# Designing a minibinder for an N-acetyltransferase domain-containing protein

The target is an N-acetyltransferase domain-containing protein from Alphaproteobacteria.

Target sequence: MTNIKIRPVRSGDWTQFEMLVAGICGFHGDTLGLTRTQFDSYAIGENAPVTVLVAETEDGILAGFVAGFPVYHFHEGKTIFEIQNLFVAEPFRRQRIGEVLMIYIMQTARRKDNAASFKLGALNWNETALEFYKQLGFKERNDIEGTKYLQLRTA

Starting binder: DEDEEQMLKNIMKVLELQEELRELVKSPDSEDNAEKAEKVAQELFDTAAAIVIKMKEEGDEDSAEFFLDFFFRRALELKDNAELKERYKKLAQ

In silico complex, binder last:
């Protein structure tokens, strides 16, 4: 078991954090779009709009991260916290680091945002991720009755 | 820092116990497995209770309430769970 600690991401983490995000992009076949300016604006500081937690080894290596943000539902007076990314670098997998990151971001969202519930999306062909989330207690939302989701594309 | 290390250790232990319990429930065929599942469920409850109590001591009642259900859900699914249900109710107060 690798000895880790969980903490908020810091500005000094940029180089390692960029590499972790690139790992996600490689898995999905996407090109890395994150810039240092976006990182500093969205993820850093007490009032950052995105909550980002990292798993750091004793040697200062970032083993993985989890990111999410609150979505305020005014008509219900409730916050639903959306988990956008969860990634663990390959050398650190199967050590429960992903589960720990999930537990910590849920606690952070309860404390900071009074999150009433949590949601996420996973690729439908990724059975490993789907099983991981189901074991954490996530359930598929198969009934979106009466709602259409619309998109205006800009590029 | 020592509190943070102990919290992480407890969370890791709960996750290990949850997996062990899940596997025991999948292989239900022996009296030995039923006894092991009960022992694992009790240890899971003790460890999870320590986490929830610490959250309450830190004033984080909302997290304590949420994680009370989150950590104990698997143990409460055991066939003979009356004792665990009573312990859960006391902790939830």
């Amino acid at each position: 078991m690798t000895n880790i600690k969980i903490r908020p991401v810091r500005s000094g983490d940029w180089t390692q954090f960029e590499m972790l995000v690139a790992g996600i992009c490689g898995f999905h076949g996407d090109t890395l779009g994150l810039t240092r300016t976006q990182f500093d604006s969205y993820a850093i500081g007490e009032n950052a709009p995105v909550t980002v937690l990292v798993a750091e080894t004793e040697d200062g290596i970032l083993a993985g991260f989890v990111a999410g943000f609150p979505v305020y539902h005014f008509h219900e007076g409730k916050t639903i916290f959306e988990i956008q990314n969860l990634f663990v670098a390959e050398p650190f997998r199967r050590q429960r680091i992903g589960e720990v990151l999930m537990i910590y971001i849920m606690q952070t969202a309860r404390r900071k945002d009074n999150a009433a519930s949590f949601k996420l999306g996973a690729l439908n062909w990724n059975e490993t991720a789907l099983e991981f989330y189901k074991q954490l207690g996530f359930k598929e939302r198969n009934d979106i009755e009466g709602t259409k989701y619309l998109q205006l594309r800009t590029a | 820092d020592e509190d943070e290390e102990q919290m992480l250790k407890n969370i890791m232990k709960v996750l290990e116990l949850q997996e062990e319990l899940r596997e025991l429930v999948k292989s239900p065929d022996s009296e030995d497995n039923a006894e092991k599942a009960e022992k694992v469920a009790q240890e899971l409850f003790d460890t999870a209770a320590a986490i929830v109590i610490k959250m309450k001591e830190e004033g984080d009642e909302d997290s304590a309430e949420f994680f009370l259900d989150f950590f104990f859900r698997r143990a409460l699914e055991l066939k003979d769970n009356a004792e665990l249900k009573e312990r859960y109710k006391k902790l939830a107060q």

All structures and binding effects here are predicted by computer, not measured.

## F66R

How does F66R stack up against its parent, the starting design? Far behind in predicted binding. The binder's Phe66, in helix 3, lies against the target's Met106, Arg110 and Phe118, whereas the mutant cannot be placed reliably. Arginine probably suits this site poorly because it replaces a nonpolar ring with a positive charge beside the target's Arg110.

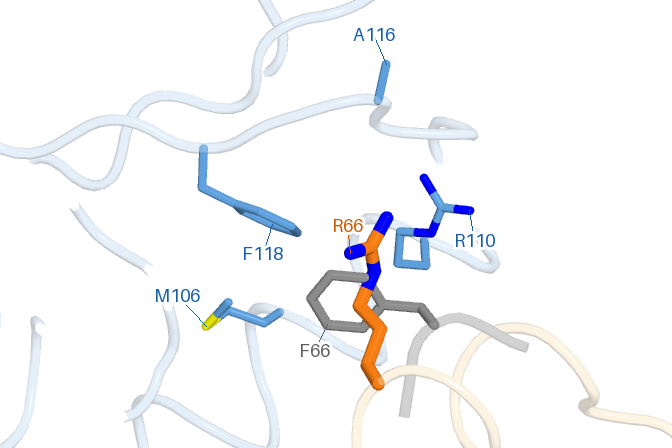
F66R, with the old side chain in gray, the new one in orange and the target's Met106, Arg110 and Phe118 in blue. Throughout, dashed lines are the polar contacts of just the one model drawn; the text counts only contacts that most of the models share.

## L15V

Does L15V bring stronger binding? Yes, by prediction, and this mutant becomes the parent. In helix 1, the shorter valine keeps leucine's contacts with the target's Arg96 and Glu99 but no longer reaches Ile103. Other helix 1 contacts with the target's Ile4 and Val100 also disappear, while the binder's Arg74 gains a salt bridge to the target's Glu99. The smaller side chain may let the helices settle differently.

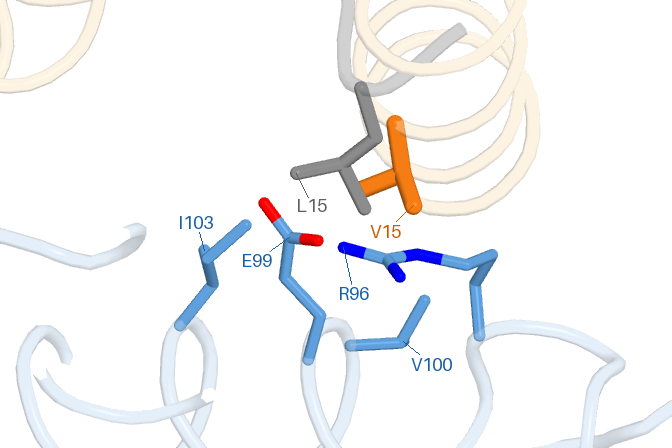
L15V beside the target's Arg96, Glu99, Val100 and Ile103.

## E58V+F66Y+F71V

Is E58V+F66Y+F71V a stronger binder, a weaker one or unchanged? Much weaker in the model. In the parent, Glu58 of helix 2 pairs with the target's Arg111, Phe66 covers the target's Met106, Arg110 and Phe118, and Phe71 meets its Ile103. The mutant has no dependable binding position. Losing a charge, adding a hydroxyl or shrinking a nonpolar side chain could each contribute.

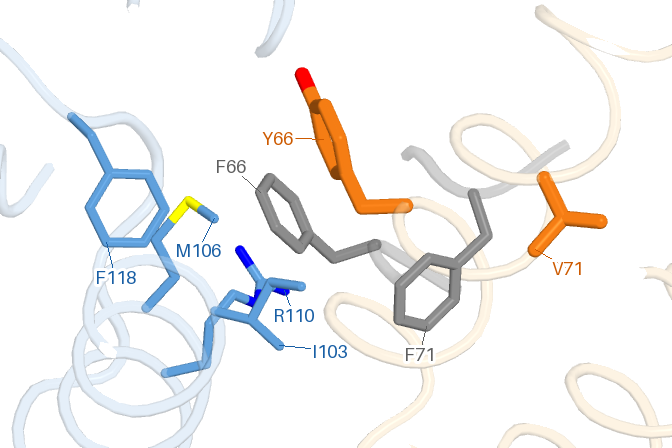
F66Y+F71V, with the mutant laid onto the parent's pose, near the target's Ile103, Met106, Arg110 and Phe118.

## I11V+R74M

Can I11V+R74M out-bind the parent? No, the predictions roughly tie. Val11, in helix 1, keeps isoleucine's contacts with the target's Ile103 and Tyr104 and adds Val100. In helix 3, Met74 makes no lasting contact, giving up arginine's links to the target's Glu99, Gln135 and Leu136. A gain may offset a loss, or both may matter little.

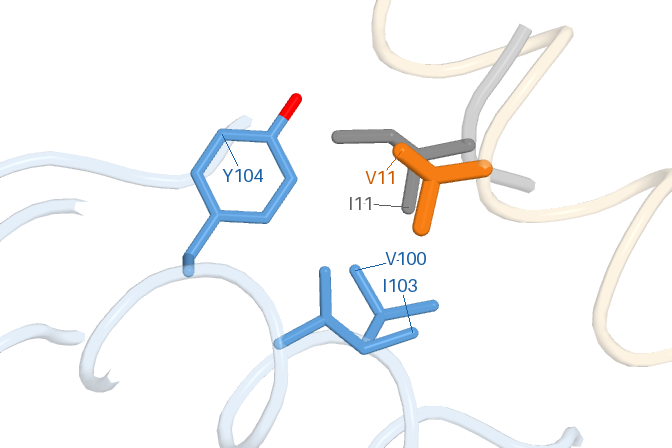
I11V beside the target's Val100, Ile103 and Tyr104.

## I11V+E19R+F70Y

Does I11V+E19R+F70Y improve or worsen binding? It improves predicted binding, and all three substitutions carry forward. Val11 again adds the target's Val100. Tyr70, in helix 3, keeps phenylalanine's packing against the target's Met106 and Leu136 and adds a hydrogen bond to the Leu136 backbone. Arg19, in helix 1, trades a salt bridge with the target's Arg96 for packing beside that like charge, and the binder's Asp60 and Arg74 lose salt bridges too. The tyrosine hydroxyl is a plausible benefit, but no substitution is isolated.

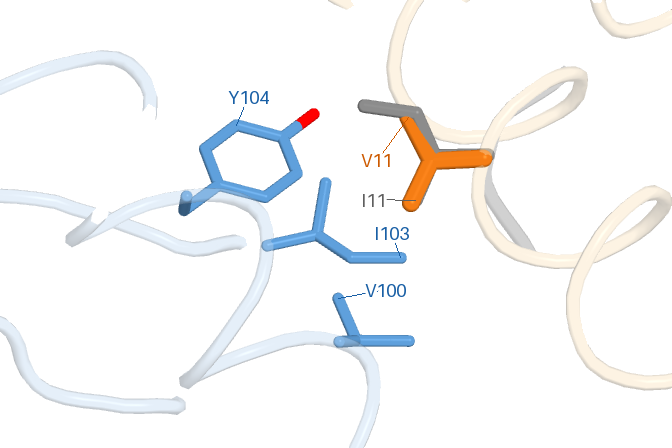
I11V, from the triple mutant, beside the target's Val100, Ile103 and Tyr104.

## M7R+L8E+F66A

How does M7R+L8E+F66A compare with the new parent? Its computed binding falls far behind, with no trustworthy placement. In the parent's helix 1, Met7 grazes the target's Tyr104, while Leu8 packs against it and hydrogen-bonds through the backbone. Phe66 contacts the target's Arg110 and Phe118. Adding charges at one site while removing a ring at the other probably disrupts nonpolar packing, though the effects cannot be separated.

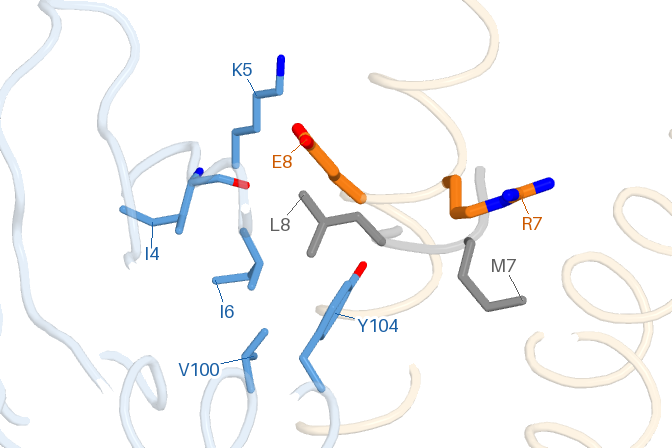
M7R+L8E near the target's Ile4, Lys5, Ile6, Val100 and Tyr104.

## F67M

Does F67M strengthen binding? No, predicted binding weakens. Phe67, in helix 3, spans Ile103, Met106 and Gln107 on a target helix, but methionine reaches only Gln107. A new hydrogen bond from the binder's Ser63 to the target's Arg111 backbone apparently does not compensate. A flexible chain seems to cover this surface less well than a broad ring.

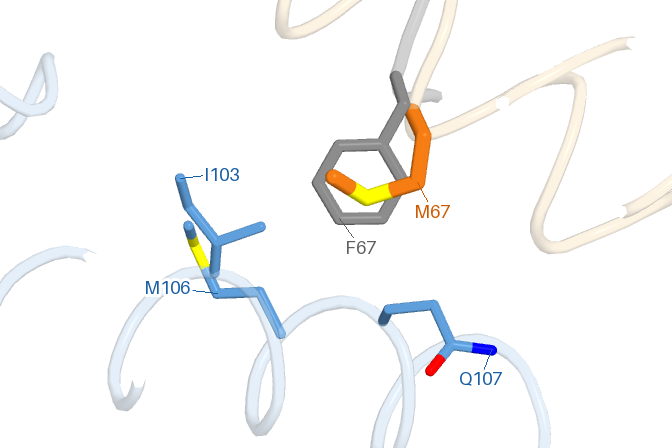
F67M beside the target's Ile103, Met106 and Gln107.

## F67V

Is F67V stronger, weaker or unchanged? It is predicted to be far weaker. Where phenylalanine reaches the target's Ile103, Met106 and Gln107, the valine mutant yields no convincing complex. Being nonpolar appears insufficient here, and valine is probably too short.

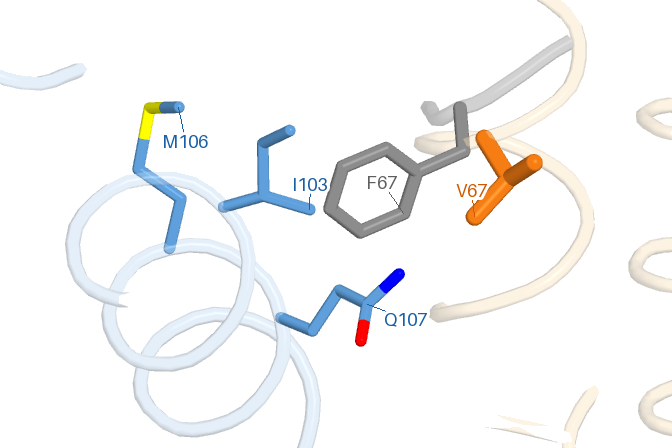
F67V near the target's Ile103, Met106 and Gln107.

## D62E

Can D62E out-bind the parent? No, they are about level in the model. Asp62, in helix 3, has a backbone hydrogen bond with the target's Arg110. The longer glutamate keeps it and adds packing and a salt bridge with that arginine. These additions may be worth little because water competes for exposed charges.

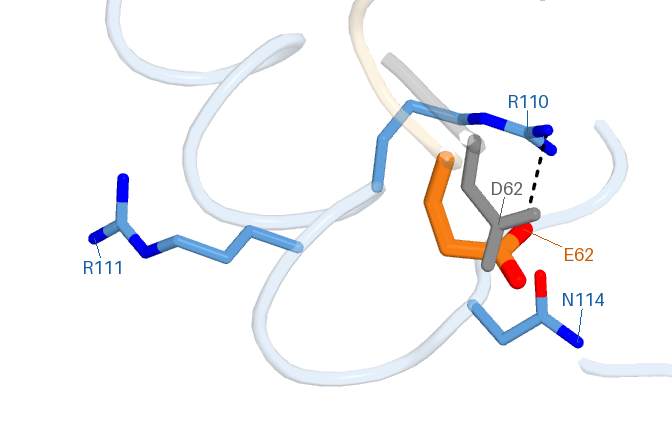
D62E near the target's Arg110, Arg111 and Asn114.

## Y70I

Does Y70I help or hurt? It hurts predicted binding. Isoleucine still touches the target's Leu136, but loses tyrosine's hydrogen bond to that backbone and its packing against Met106. Contacts gained elsewhere, including a salt bridge from the binder's Asp60 to the target's Arg111, do not rescue it. The ring's reach, its hydroxyl or both probably matter.

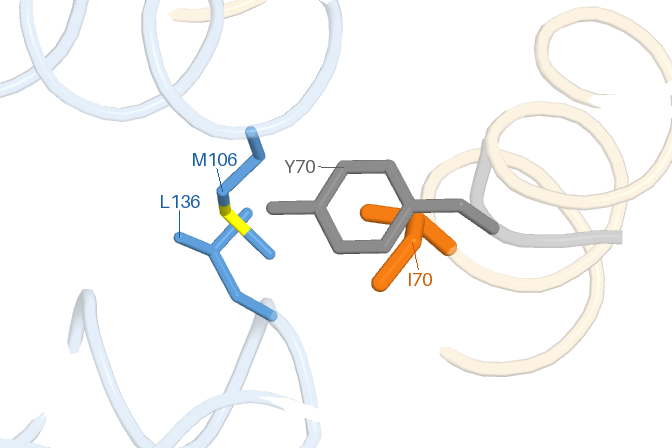
Y70I beside the target's Met106 and Leu136.

## M7F+E16N+F71S

Where does M7F+E16N+F71S stand against the parent? Far behind, by prediction. Phe7 packs against the target's Tyr104 and Gln107, where methionine only brushes Tyr104. However, Asn16 in helix 1 loses glutamate's salt bridge to the target's Arg96, and Ser71 loses phenylalanine's light touch on its Ile103. The binder shifts, separating its Val11 from the target's Tyr104 and its Phe66 from the target's Phe118. Phe71 might also support the binder's fold, but no single cause is established.

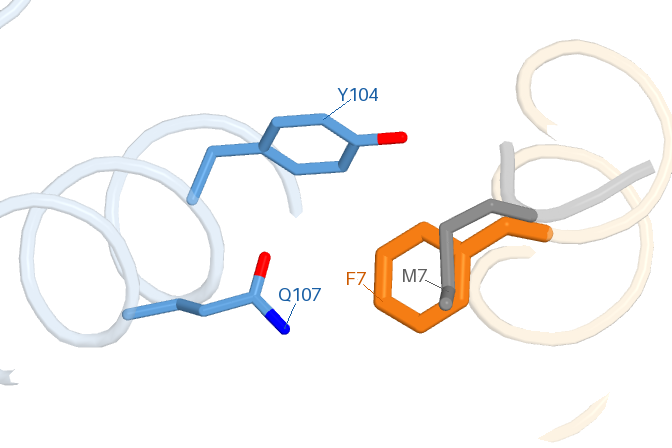
M7F beside the target's Tyr104 and Gln107.

## M12F

Does M12F bring stronger binding? Yes, the model favors it, and it becomes the parent. Met12, in helix 1, touches the target's Met1 and Ile4. Phenylalanine keeps these and extends to Arg96 and Val100. The larger ring probably fills the space between the target's N-terminus and the start of its helix more completely.

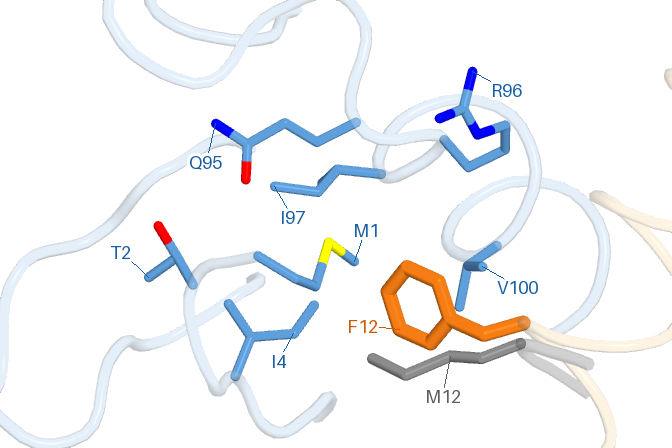
M12F among the target's Met1, Ile4, Arg96 and Val100.

## F67M in the Phe12 parent

Is F67M stronger, weaker or unchanged in this parent? Weaker again in predicted binding. Methionine now retains the target's Ile103 and Gln107 but still misses Met106, and the binder's Asp62 loses its backbone hydrogen bond to the target's Arg110. The repeated loss of Met106 suggests that the ring's breadth matters.

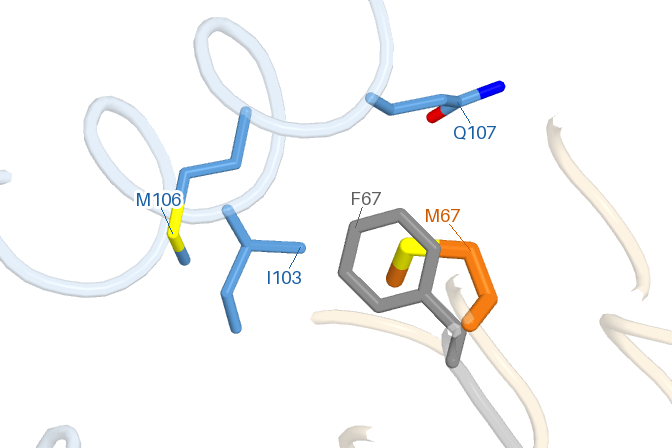
F67M in the Phe12 parent, beside the target's Ile103, Met106 and Gln107.

## K36E

Can K36E out-bind the parent? No, a near tie is predicted. Neither lysine nor glutamate at this helix 2 position holds a contact with the target, which probably explains why reversing the charge matters so little.

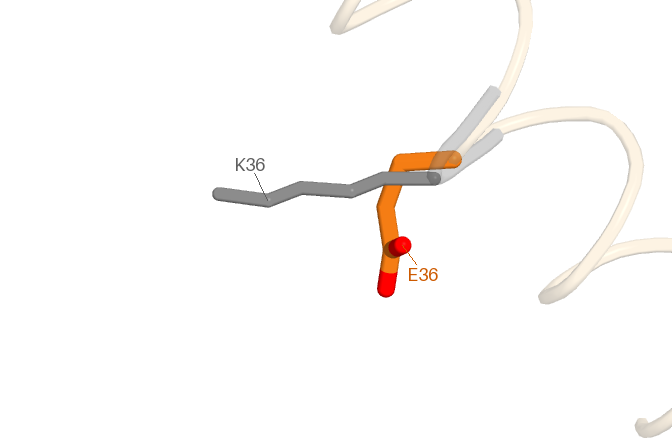
K36E, with no target residue close enough to be drawn.

## F12Y+E16K+D62N

Does F12Y+E16K+D62N improve or worsen binding? Neither, as it looks neutral in the model. Tyr12 preserves phenylalanine's contacts. Lys16 packs against the target's Arg96 in place of glutamate's salt bridge, while Asn62 adds hydrogen bonds to the target's Asn114 and Arg110 backbone. The binder's Arg19 and Glu65 gain salt bridges to the target's Glu99 and Arg110, respectively. These polar changes may balance out.

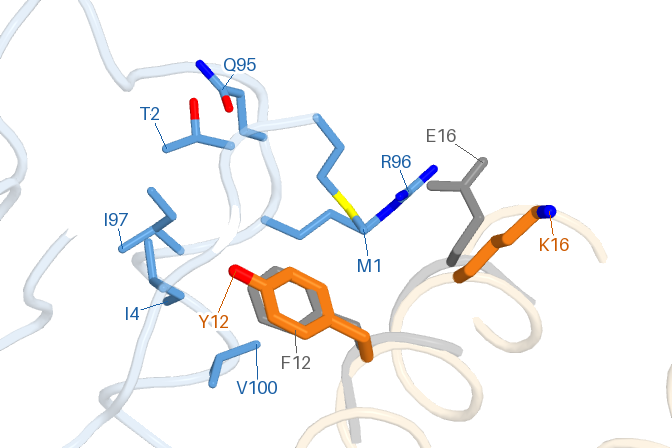
F12Y+E16K near the target's Met1, Ile4, Arg96 and Val100.

## F67P

How does F67P measure up to the parent? Its predicted binding trails by a wide margin. Proline keeps none of phenylalanine's packing against the target's Ile103, Met106 and Gln107. It also lacks the backbone NH used in helical hydrogen bonding, so it may distort helix 3.

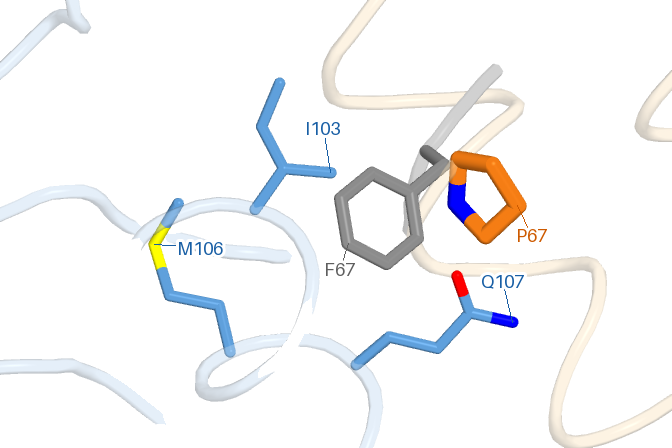
F67P near the target's Ile103, Met106 and Gln107.

## M7I+Q18M

Does M7I+Q18M produce stronger binding? Yes, by prediction, and both helix 1 substitutions are kept. Ile7 only skims the target's Tyr104, as methionine does, and neither Gln18 nor Met18 makes a lasting contact. Elsewhere, the binder's Leu8, Phe12 and Ser63 gain contacts with the target's Lys5, Ile97 and Gln107, respectively, while others vanish, including the binder's Phe67 against the target's Ile103. The substituted residues' own contacts do not explain the gain.

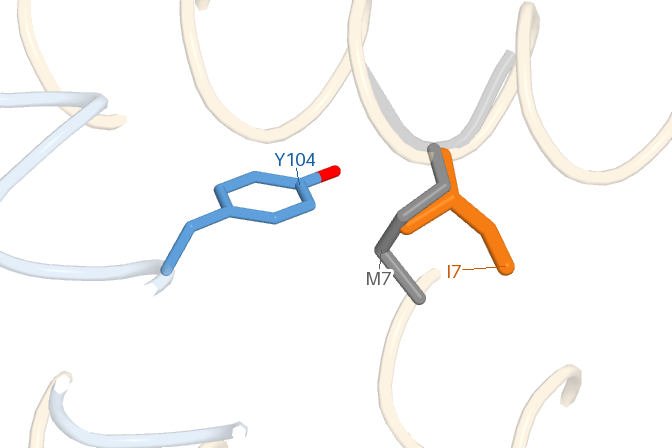
M7I beside the target's Tyr104.

## F12L+D62N+Y70R

Is F12L+D62N+Y70R stronger, weaker or unchanged? Weaker in the model. Leu12 keeps the target's Met1 and Val100 but loses Ile4, Arg96 and Ile97. Arg70 retains tyrosine's packing and hydrogen bond with the target's Leu136 but loses Ile103 and Met106. Asn62 hydrogen-bonds to the target's Arg110 and Asn114, where aspartate has only glancing contacts. The lost aromatic packing probably outweighs these additions, though neither ring's share is isolated.

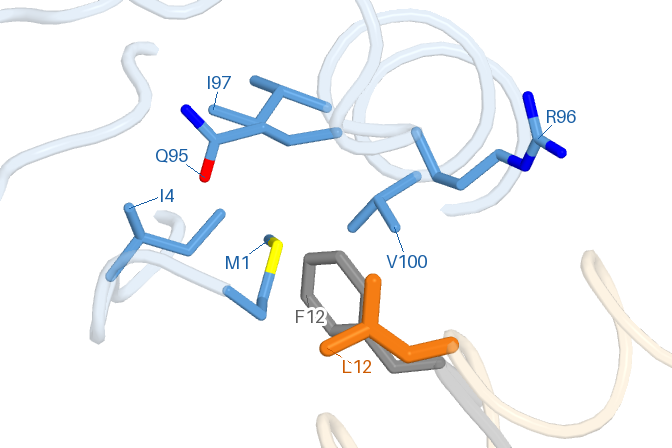
F12L among the target's Met1, Ile4, Arg96, Ile97 and Val100.

## The final design

The best design overall carries M7I+I11V+F12F's parent substitution M12F along with L15V+Q18M+E19R+F70Y. It is predicted to bind far better than the start, with a confidently modelled interface.

Final binder: DEDEEQILKNVFKVVELMRELRELVKSPDSEDNAEKAEKVAQELFDTAAAIVIKMKEEGDEDSAEFFLDYFFRRALELKDNAELKERYKKLAQ

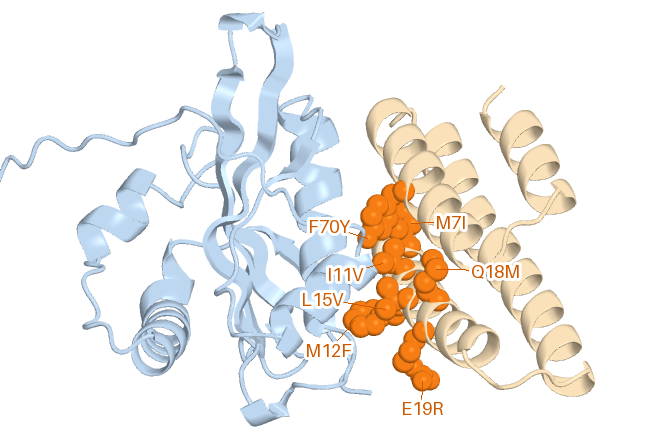
The final complex, with the target in pale blue, the binder in pale orange and side chains that differ from the start as orange spheres.

## What this target wants

The predictions favor nonpolar packing from binder helices 1 and 3 along the target helix that carries Val100, Ile103, Tyr104, Met106 and Gln107.

In helix 1, they favor an aromatic ring at position 12, reaching between the target's Met1, Ile4 and Val100, and valine over leucine at 15. The binder's Leu8 and Val11 cover the target's Tyr104, although their individual contributions are untested.

In helix 3, they favor phenylalanine at 66 and 67, and tyrosine at 70, which combines packing with a hydrogen bond to the target's Leu136 backbone. The binder's Phe71, against the target's Ile103, also looks worth keeping, though it is only replaced in combinations.

The predictions argue against arginine at 66, methionine, valine or proline at 67, and isoleucine at 70. Extra polar contacts around binder position 62 bring no clear computed benefit, so preserving the aromatic packing appears to matter more than adding salt bridges.